The starting design is a 120-residue nanobody (VHH), modelled against a lysozyme inhibitor LprI-like N-terminal domain-containing protein from Rhodobacterales.

Target sequence: MRFVFALMALMGIGVGSAGAQDISFTMAPTQVCLAEAEGAVRFDCIGTAAQYCMSKPSGGSTVGMGFCLGRELGEWDDRLNAAYAELRRVEQLVMDEAERMELRVPDTVLALREMQRAWIRFRDASCAYEFSTWGGGTGGGPANAACLLDLTGRQALRLEDRLQERRR

Starting design: QVQLQESGGGLVQPGGSLRLSCTASESISSLNTIGWYRQISGKERELVARINGGGGGTDYSDSVKGRFTITRDNTKNTVYLQMNSLKRGDTAVYYCNAMKLVGLRFYDIWGQGTQVTVSS

The two are predicted to dock like this:
């Protein structure tokens, strides 16, 4: 299940997508930040690579900012999808063992799926609201992308932490 | 909070020139972008010219390319808009604008605006 999809592509990539791809992007600044951070401090690392990307000459345009933020968002989307898939697999093993032992337990696989579906709706609505506060023109695209990046990065880290807790 | 102060507007004949200034309360390099928008009476604000705060990149609307030039002086935390070959259609309130990303939240900062009137 993919949680971040063409919304980023719809927000403004269609006009300048080919030109914006001349901007180099690397995830390394975020990866270095995360390697040195623990706990909640890791949330401050989200967007570090995008900020470095935007500091370059062509990265500061509205199109360039959308490209830079979208590239790091894509990295976090991949992480979120991987963490969710592995967490679902772990929860399924727990449910299968409970069934084998004839134990009556809450359905963690269903609860995980329902939580993630609700989170997607919350993220999309939250960032649509953020976009709307920009009056249709001055920086709404980059603001929407930054909102999606923040919420997706935070959810990825939270599911990765849960996965660590659930593994034995 | 970043503050922006504009100056340099006024009345000019068609074909004339004006130079606008915008001074920021902090270093230009700490902003993601800084530049100029204008609002023609009865219309929404539109981009005129913008530079990124870290250096190099510029962005002009098609209606001003070749006539307007944005430049920066980092030692004075100031950007300038040189407006040449002015037309009656350039009559507007010109606003300095900056965008700054703090964390993952953009802040949109506006000056008070300066009137440019192109009239014979």
């Amino acid at each position: 299940m993919r949680f971040v999809f063409a919304l980023m592509a719809l927000m403004g990539i269609g006009v300048g997508s080919a030109g914006a791809q001349d901007i180099s992007f690397t995830m390394a600044p975020t990866q270095v930040c995360l390697a040195e951070a623990e706990g909640a401090v890791r949330f401050d690392c989200i967007g570090t690579a995008a900020q470095y990307c935007m500091s370059k000459p062509s990265g500061g345009s509205t199109v360039g900012m959308g490209f830079c933020l979208g590239r790091e968002l894509g990295e976090w989307d991949d992480r979120l999808n991987a963490a969710y898939a592995e967490l679902r697999r772990v929860e399924q093993l727990v449910m299968d063992e409970a069934e084998r032992m004839e134990l009556r337990v809450p359905d963690t696989v269903l609860a995980l799926r329902e939580m993630q579906r609700a989170w997607i709706r919350f993220r999309d609505a939250s960032c649509a609201y953020e976009f709307s506060t920009w009056g249709g023109g001055t920086g709404g695209g980059p603001a929407n992308a930054a909102c999606l990046l923040d919420l997706t990065g935070r959810q990825a880290l939270r599911l990765e932490d849960r996965l660590q807790e659930r593994r034995r | 909070q970043v503050q922006l102060q504009e100056s340099g507007g006024g009345l000019v004949q068609p074909g004339g020139s004006l130079r606008l200034s915008c001074t920021a309360s902090e270093s230009i390099s700490s902003l993601n972008t800084i530049g100029w928008y204008r609002q023609i009476s009865g219309k929404e604000r539109e981009l005129v010219a913008r530079i990124n705060g870290g250096g190099g990149g510029t962005d002009y609307s098609d209606s001003v390319k070749g006539r307007f030039t944005i430049t920066r002086d980092n030692t004075k935390n100031t950007v300038y808009l040189q407006m040449n070959s002015l037309k009656r259609g350039d009559t507007a309130v010109y606003y300095c604008n900056a965008m700054k990303l703090v964390g993952l939240r953009f802040y949109d900062i506006w000056g008070q605006g300066t009137q440019v009137t192109v009239s014979s």

Numbering runs sequentially along each chain, not by an antibody scheme. All structures and effects come from computing and comparing predicted complexes, and none is measured.

The binder's CDR3 lies across a mostly helical surface. Its F106 sits among target M65, L69, W134, P142, A143 and A146, while binder M99 and D108 also lean on W134. Binder L101 and G103 meet target Q51, L104 rests on target I46, L149 and D150, and R105 pairs with target E130. From CDR2, R50 hydrogen-bonds to target T62, and N52 to the backbone of a target loop.

Under F106->V, predicted binding to the target is worse. The CDR3 phenylalanine fills a hydrophobic pocket, and with valine the binder cannot be placed reliably. The short, branched side chain probably cannot span the space the ring occupies. The starting design remains the reference, the best design so far, on which each candidate is built.

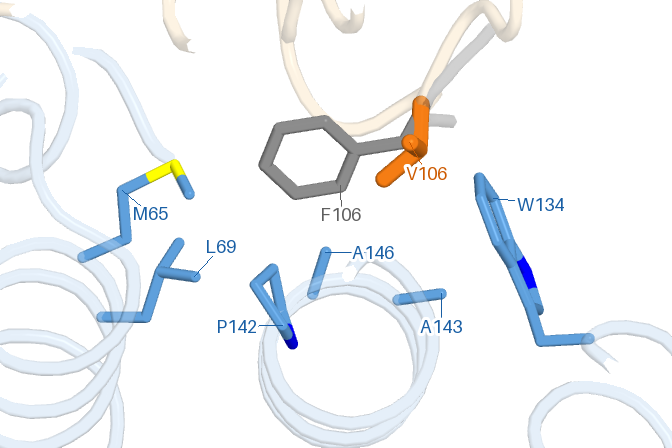
F106->V with target M65, L69, W134 and P142, showing the old side chain in gray, the new one in orange and target residues in blue. The close-ups each come from a single predicted structure, whose polar contacts are dashed; the text goes by what most predictions agree on, which may be fewer bonds.

With R50->N, computed binding comes out about equal to the reference. The shorter CDR2 side chain gives up the hydrogen bond to target T62, and binder N52 loses its bond to the backbone of target P57. Neither bond seems essential in this setting. The edit is not kept.

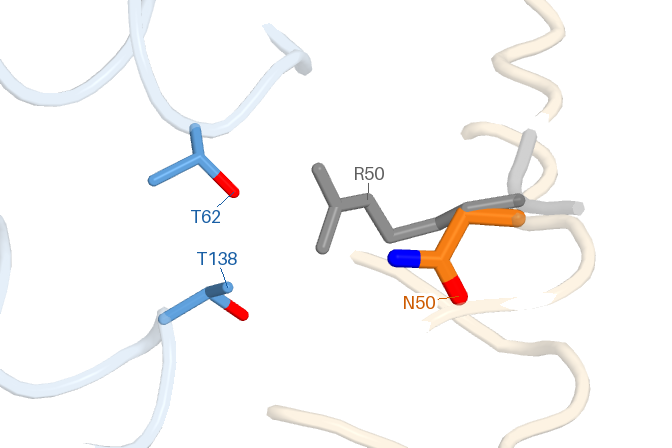
R50->N with target T62 and T138.

The modelled interface after N52->V is plausibly as stable as before. Valine still lies against target G60 but cannot make asparagine's hydrogen bonds to the backbone of target K56 and P57. These bonds may do little more than replace bonds to water. The reference stands.

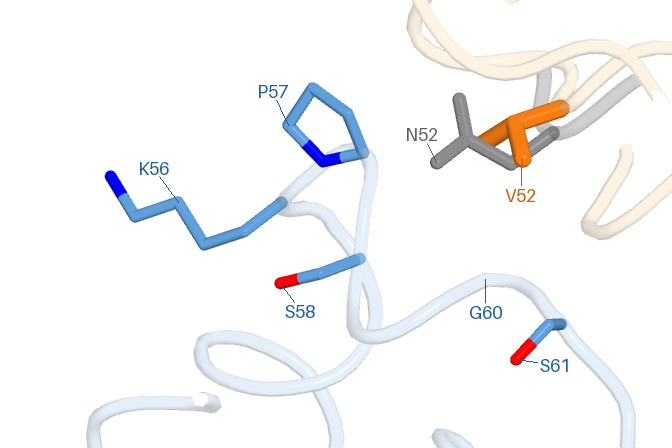
N52->V beside target K56, P57 and G60.

If G103->R is made, the binder is predicted to bind the target better. This CDR3 position loses its backbone hydrogen bond to target Q51, and the arginine finds no lasting partner, but N32 in CDR1 now bonds to Q51. The benefit may be indirect, with the loss of a flexible glycine changing how the loop settles. This candidate becomes the reference.

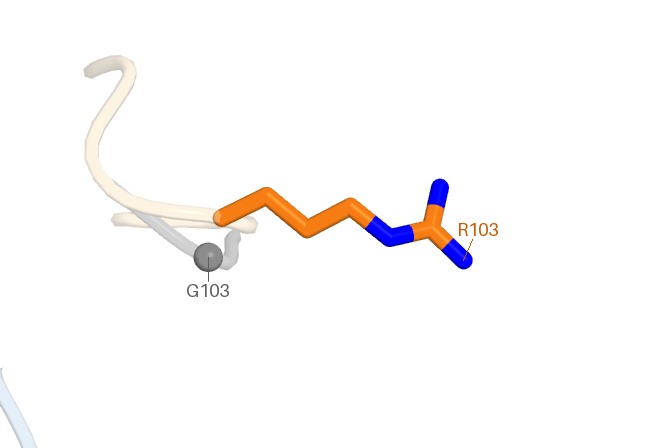
G103->R, with no target residue near enough to draw.

As far as predicted binding goes, G54->Y + M99->I is strongly detrimental. In CDR2, tyrosine presses against target S55, which glycine only grazes. In CDR3, isoleucine loses methionine's contacts with target W134 and G139, and the bond from binder N32 to target Q51 also disappears. The lost packing is a plausible cause, but the two edits cannot be separated. Both are dropped.

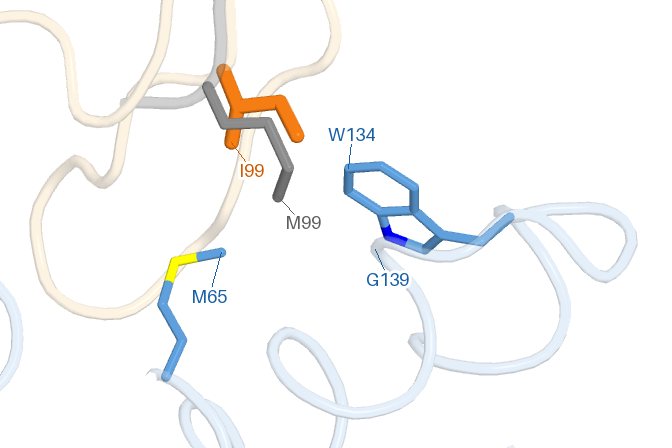
M99->I with target M65, W134 and G139.

In silico, L104->A + D108->E should lower affinity for the target. Both edits are in CDR3. Alanine still touches target I46 and D150 but no longer reaches L149, while glutamate stays against target W134. New contacts from binder L101 and F106 to target M54, and from R103 to target D44, apparently do not compensate. Either edit could be responsible, and neither is kept.

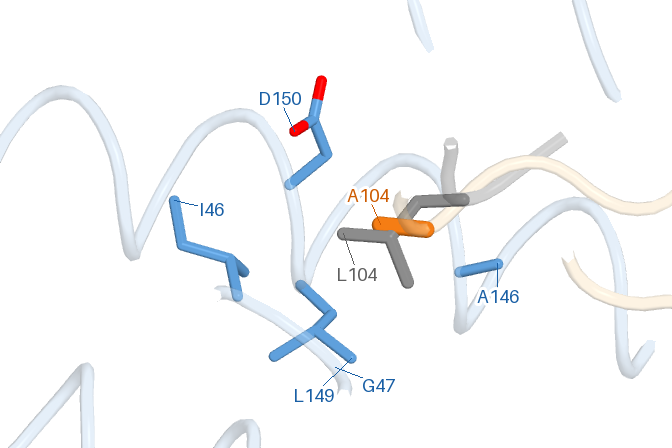
L104->A with target I46, L149 and D150.

Under N52->R + D108->Y, predicted binding is far worse. In the reference, binder N52 meets target K56 and G60, and D108 lies against target W134. The candidate yields no dependable binding arrangement, so its contacts cannot be read. Added bulk in CDR2, CDR3 or both may crowd the interface. The pair is discarded.

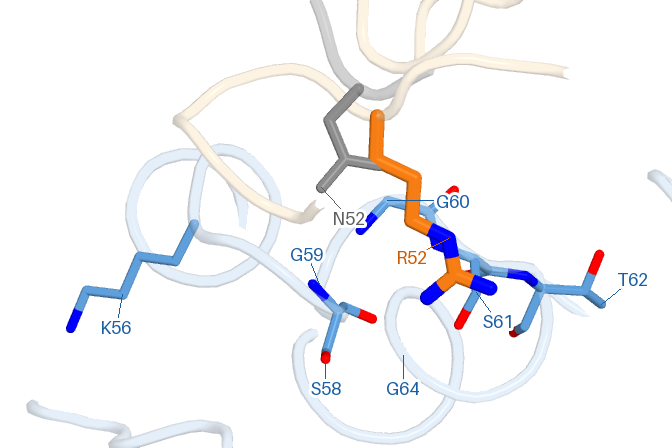
N52->R laid onto the earlier design's pose, with target K56, S58, G60 and T62.

With N52->G, computed binding comes out stronger than for the reference. Glycine gives up the hydrogen bond to target K56 and only brushes G60. In exchange, T33 in CDR1 settles against target M65, and binder R50 forms hydrogen bonds to target T62 and T138 that the reference lacks. Since valine here is neutral in the starting design, removing the side chain altogether may be what lets neighbouring residues approach. The edit joins G103->R in the new reference.

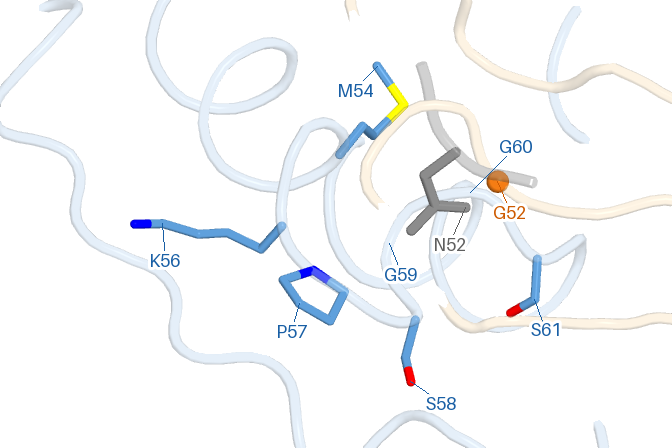
N52->G beside target K56, P57, G60 and S61.

The modelled interface after M99->Y + L104->Y is plausibly much less stable. In the reference, binder M99 covers target W134 and G139, and L104 fits against target I46, G47, L149 and D150. With both tyrosines in CDR3, no trustworthy complex emerges. Rigid, hydroxyl-tipped rings may fit poorly where aliphatic chains sit, though this candidate cannot show which site matters more. The reference is unchanged.

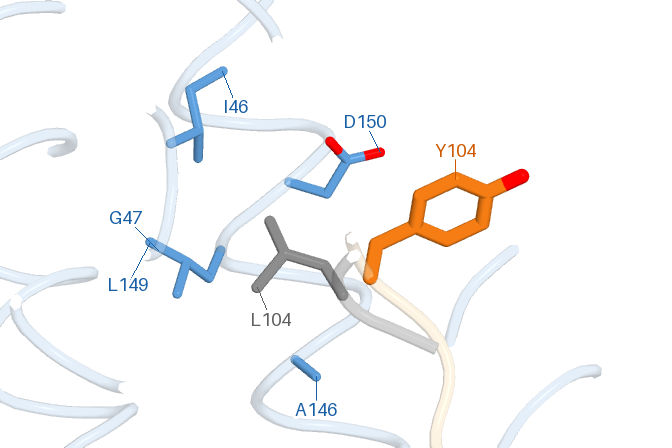
L104->Y with target I46, G47, L149 and D150.

If F106->Y is made, the binder is expected to bind far worse. The only addition is a hydroxyl, yet the binder's placement becomes uncertain. The nonpolar target pocket around M65, L69 and W134 probably offers that group neither room nor a hydrogen-bond partner. Together with the valine result, this suggests a need for both size and nonpolar character. F106 stays.

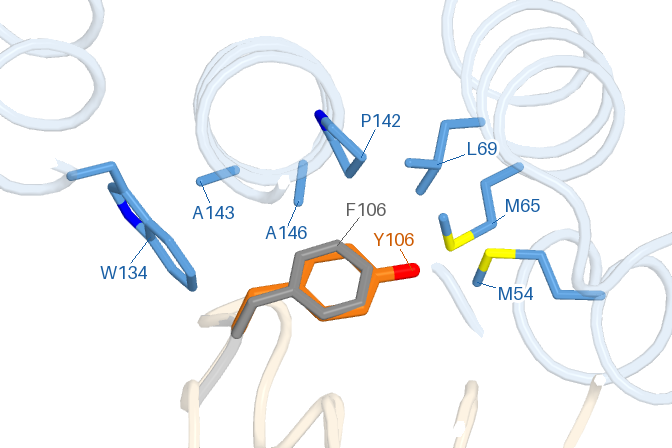
F106->Y among target M65, L69, W134, P142 and A146.

For predicted binding to the target, L104->F is strongly detrimental. Leucine's fit against target I46, G47, L149 and D150 gives way to a complex too uncertain to interpret. Phenylalanine is also hydrophobic, so size or shape is the likelier problem. A ring here could likewise account for the double-tyrosine result, without clearing M99->Y. The edit is dropped.

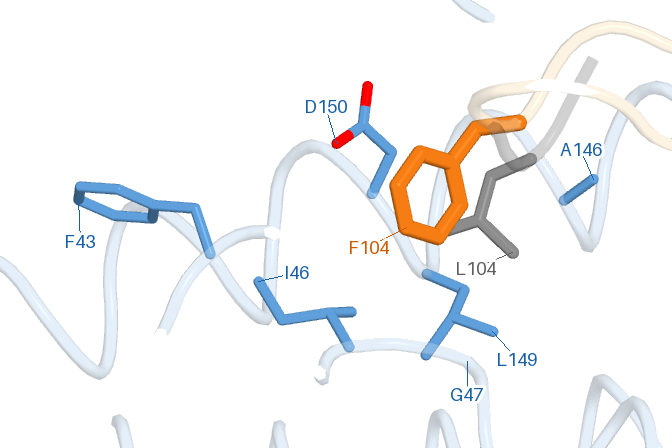
L104->F with target F43, I46, G47 and L149.

In silico, L104->A alone should leave affinity about unchanged. Alanine keeps target I46 and D150 but loses G47 and L149, while binder F106 trades target A143 for M54. The site thus seems to tolerate a smaller side chain much better than an aromatic one. This casts suspicion on D108->E in the earlier pair, although that candidate comes from a different reference. Leucine is retained.

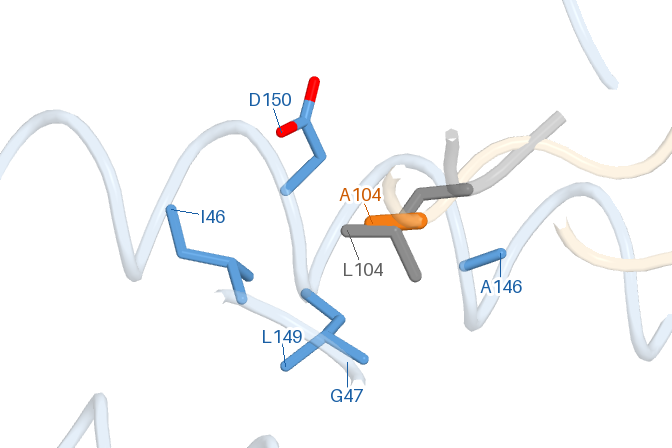
L104->A with target I46, G47, A146, L149 and D150.

Under R105->W, predicted binding is worse. Tryptophan at this CDR3 position still lies against target E130, but it has no charge and cannot keep arginine's salt bridge. The charge pairing therefore appears to supply something that contact alone does not. The reference keeps R105.

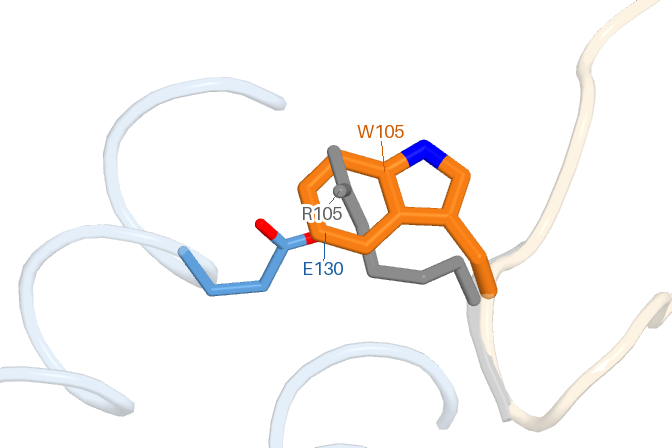
R105->W beside target E130.

With L101->T, computed binding comes out far weaker than for the reference. This CDR3 leucine rests against target Q51, and the threonine candidate has no well-defined position on the target. That modest contact does not by itself explain so large a loss. A short, polar, beta-branched residue may cover less surface or disturb the loop's shape. The edit is not carried forward.

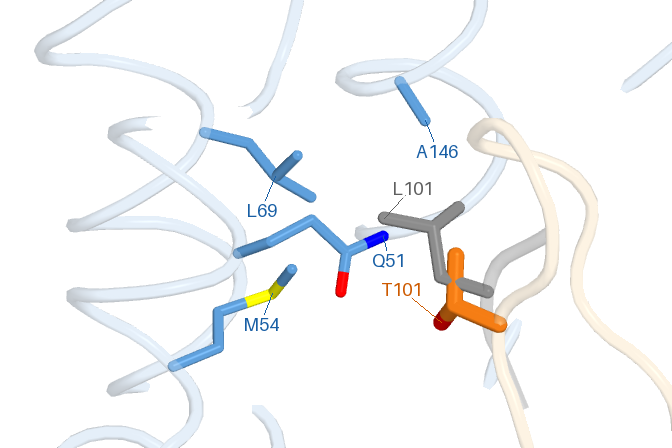
L101->T with target Q51, M54, L69 and A146.

The modelled interface after G56->L + L101->M is plausibly more stable. In CDR2, where glycine only skims target S58, L56 lies against target P57, and the backbones of binder L56 and G57 both hydrogen-bond to that proline's backbone. In CDR3, the longer, flexible M101 keeps target Q51 and reaches M54. Binder M99 also gains target M65, and L104 gains target A146. Both loops add contacts, so neither edit can take sole credit. Both enter the reference.

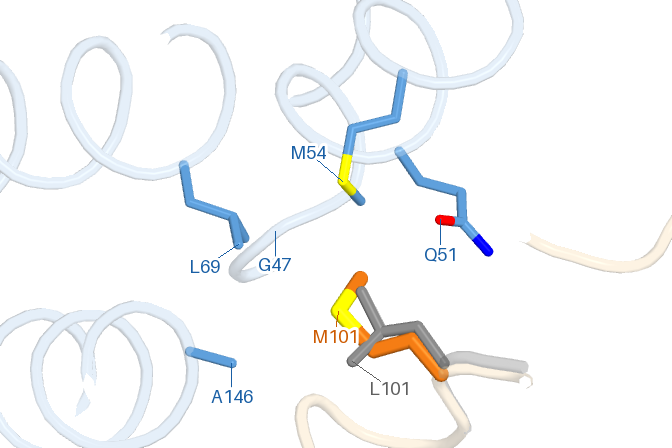
L101->M with target G47, Q51, M54 and L69.

If G57->R is made, the binder is predicted to bind far worse. Arginine reaches target G19, S58 and S61, but this CDR2 position loses its backbone bond to target P57. Binder T33 also leaves target M65, R50 loses its bond to target T62, and D59 comes away from target S61. A new contact from binder M101 to target L69 does not offset this. The large side chain probably shifts CDR2 out of its close fit, and the edit is discarded.

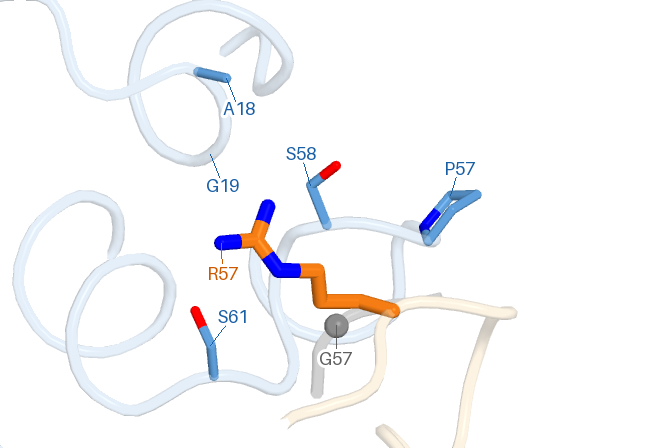
G57->R with target G19, P57, S58 and S61.

The best design overall carries N52->G + G56->L + L101->M + G103->R. Its predicted binding is far better than that of the starting design, and its interface is modelled with moderate confidence.

Final design: QVQLQESGGGLVQPGGSLRLSCTASESISSLNTIGWYRQISGKERELVARIGGGGLGTDYSDSVKGRFTITRDNTKNTVYLQMNSLKRGDTAVYYCNAMKMVRLRFYDIWGQGTQVTVSS

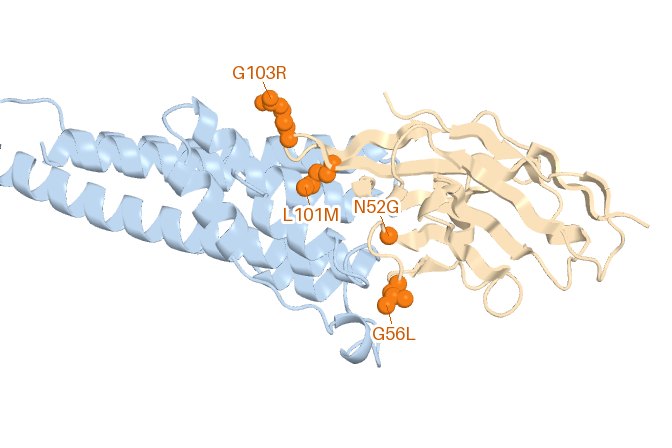
The whole final complex, with the target in pale blue, the binder in pale orange and side chains that differ from the start as orange spheres.

Against this target, the predictions favor a CDR3 anchored by phenylalanine at 106, in the pocket formed by target M65, L69, W134, P142, A143 and A146. Around it they favor a long nonpolar chain at 101, leucine or methionine, near target Q51 and M54. Position 104 accepts leucine or alanine, and arginine at 105 supplies a positive charge for target E130. Arginine is preferred to glycine at 103, and in the final model it forms a salt bridge with target D44, though its benefit appears before that bridge does. Binder M99 and D108 are sensible to keep beside target W134, on the evidence of paired edits only.

In CDR2, the predictions favor a close approach to the target loop around P57. Glycine at 52 and 57 appears to allow this, alongside leucine at 56, while binder R50 and D59 hydrogen-bond to target T62. CDR1 adds support, with N32 on target Q51 and T33 on target M65. The changes to avoid are a smaller or hydroxyl-bearing side chain at 106, an aromatic ring at 104, a short polar residue at 101, loss of the charge at 105 and bulk at 57.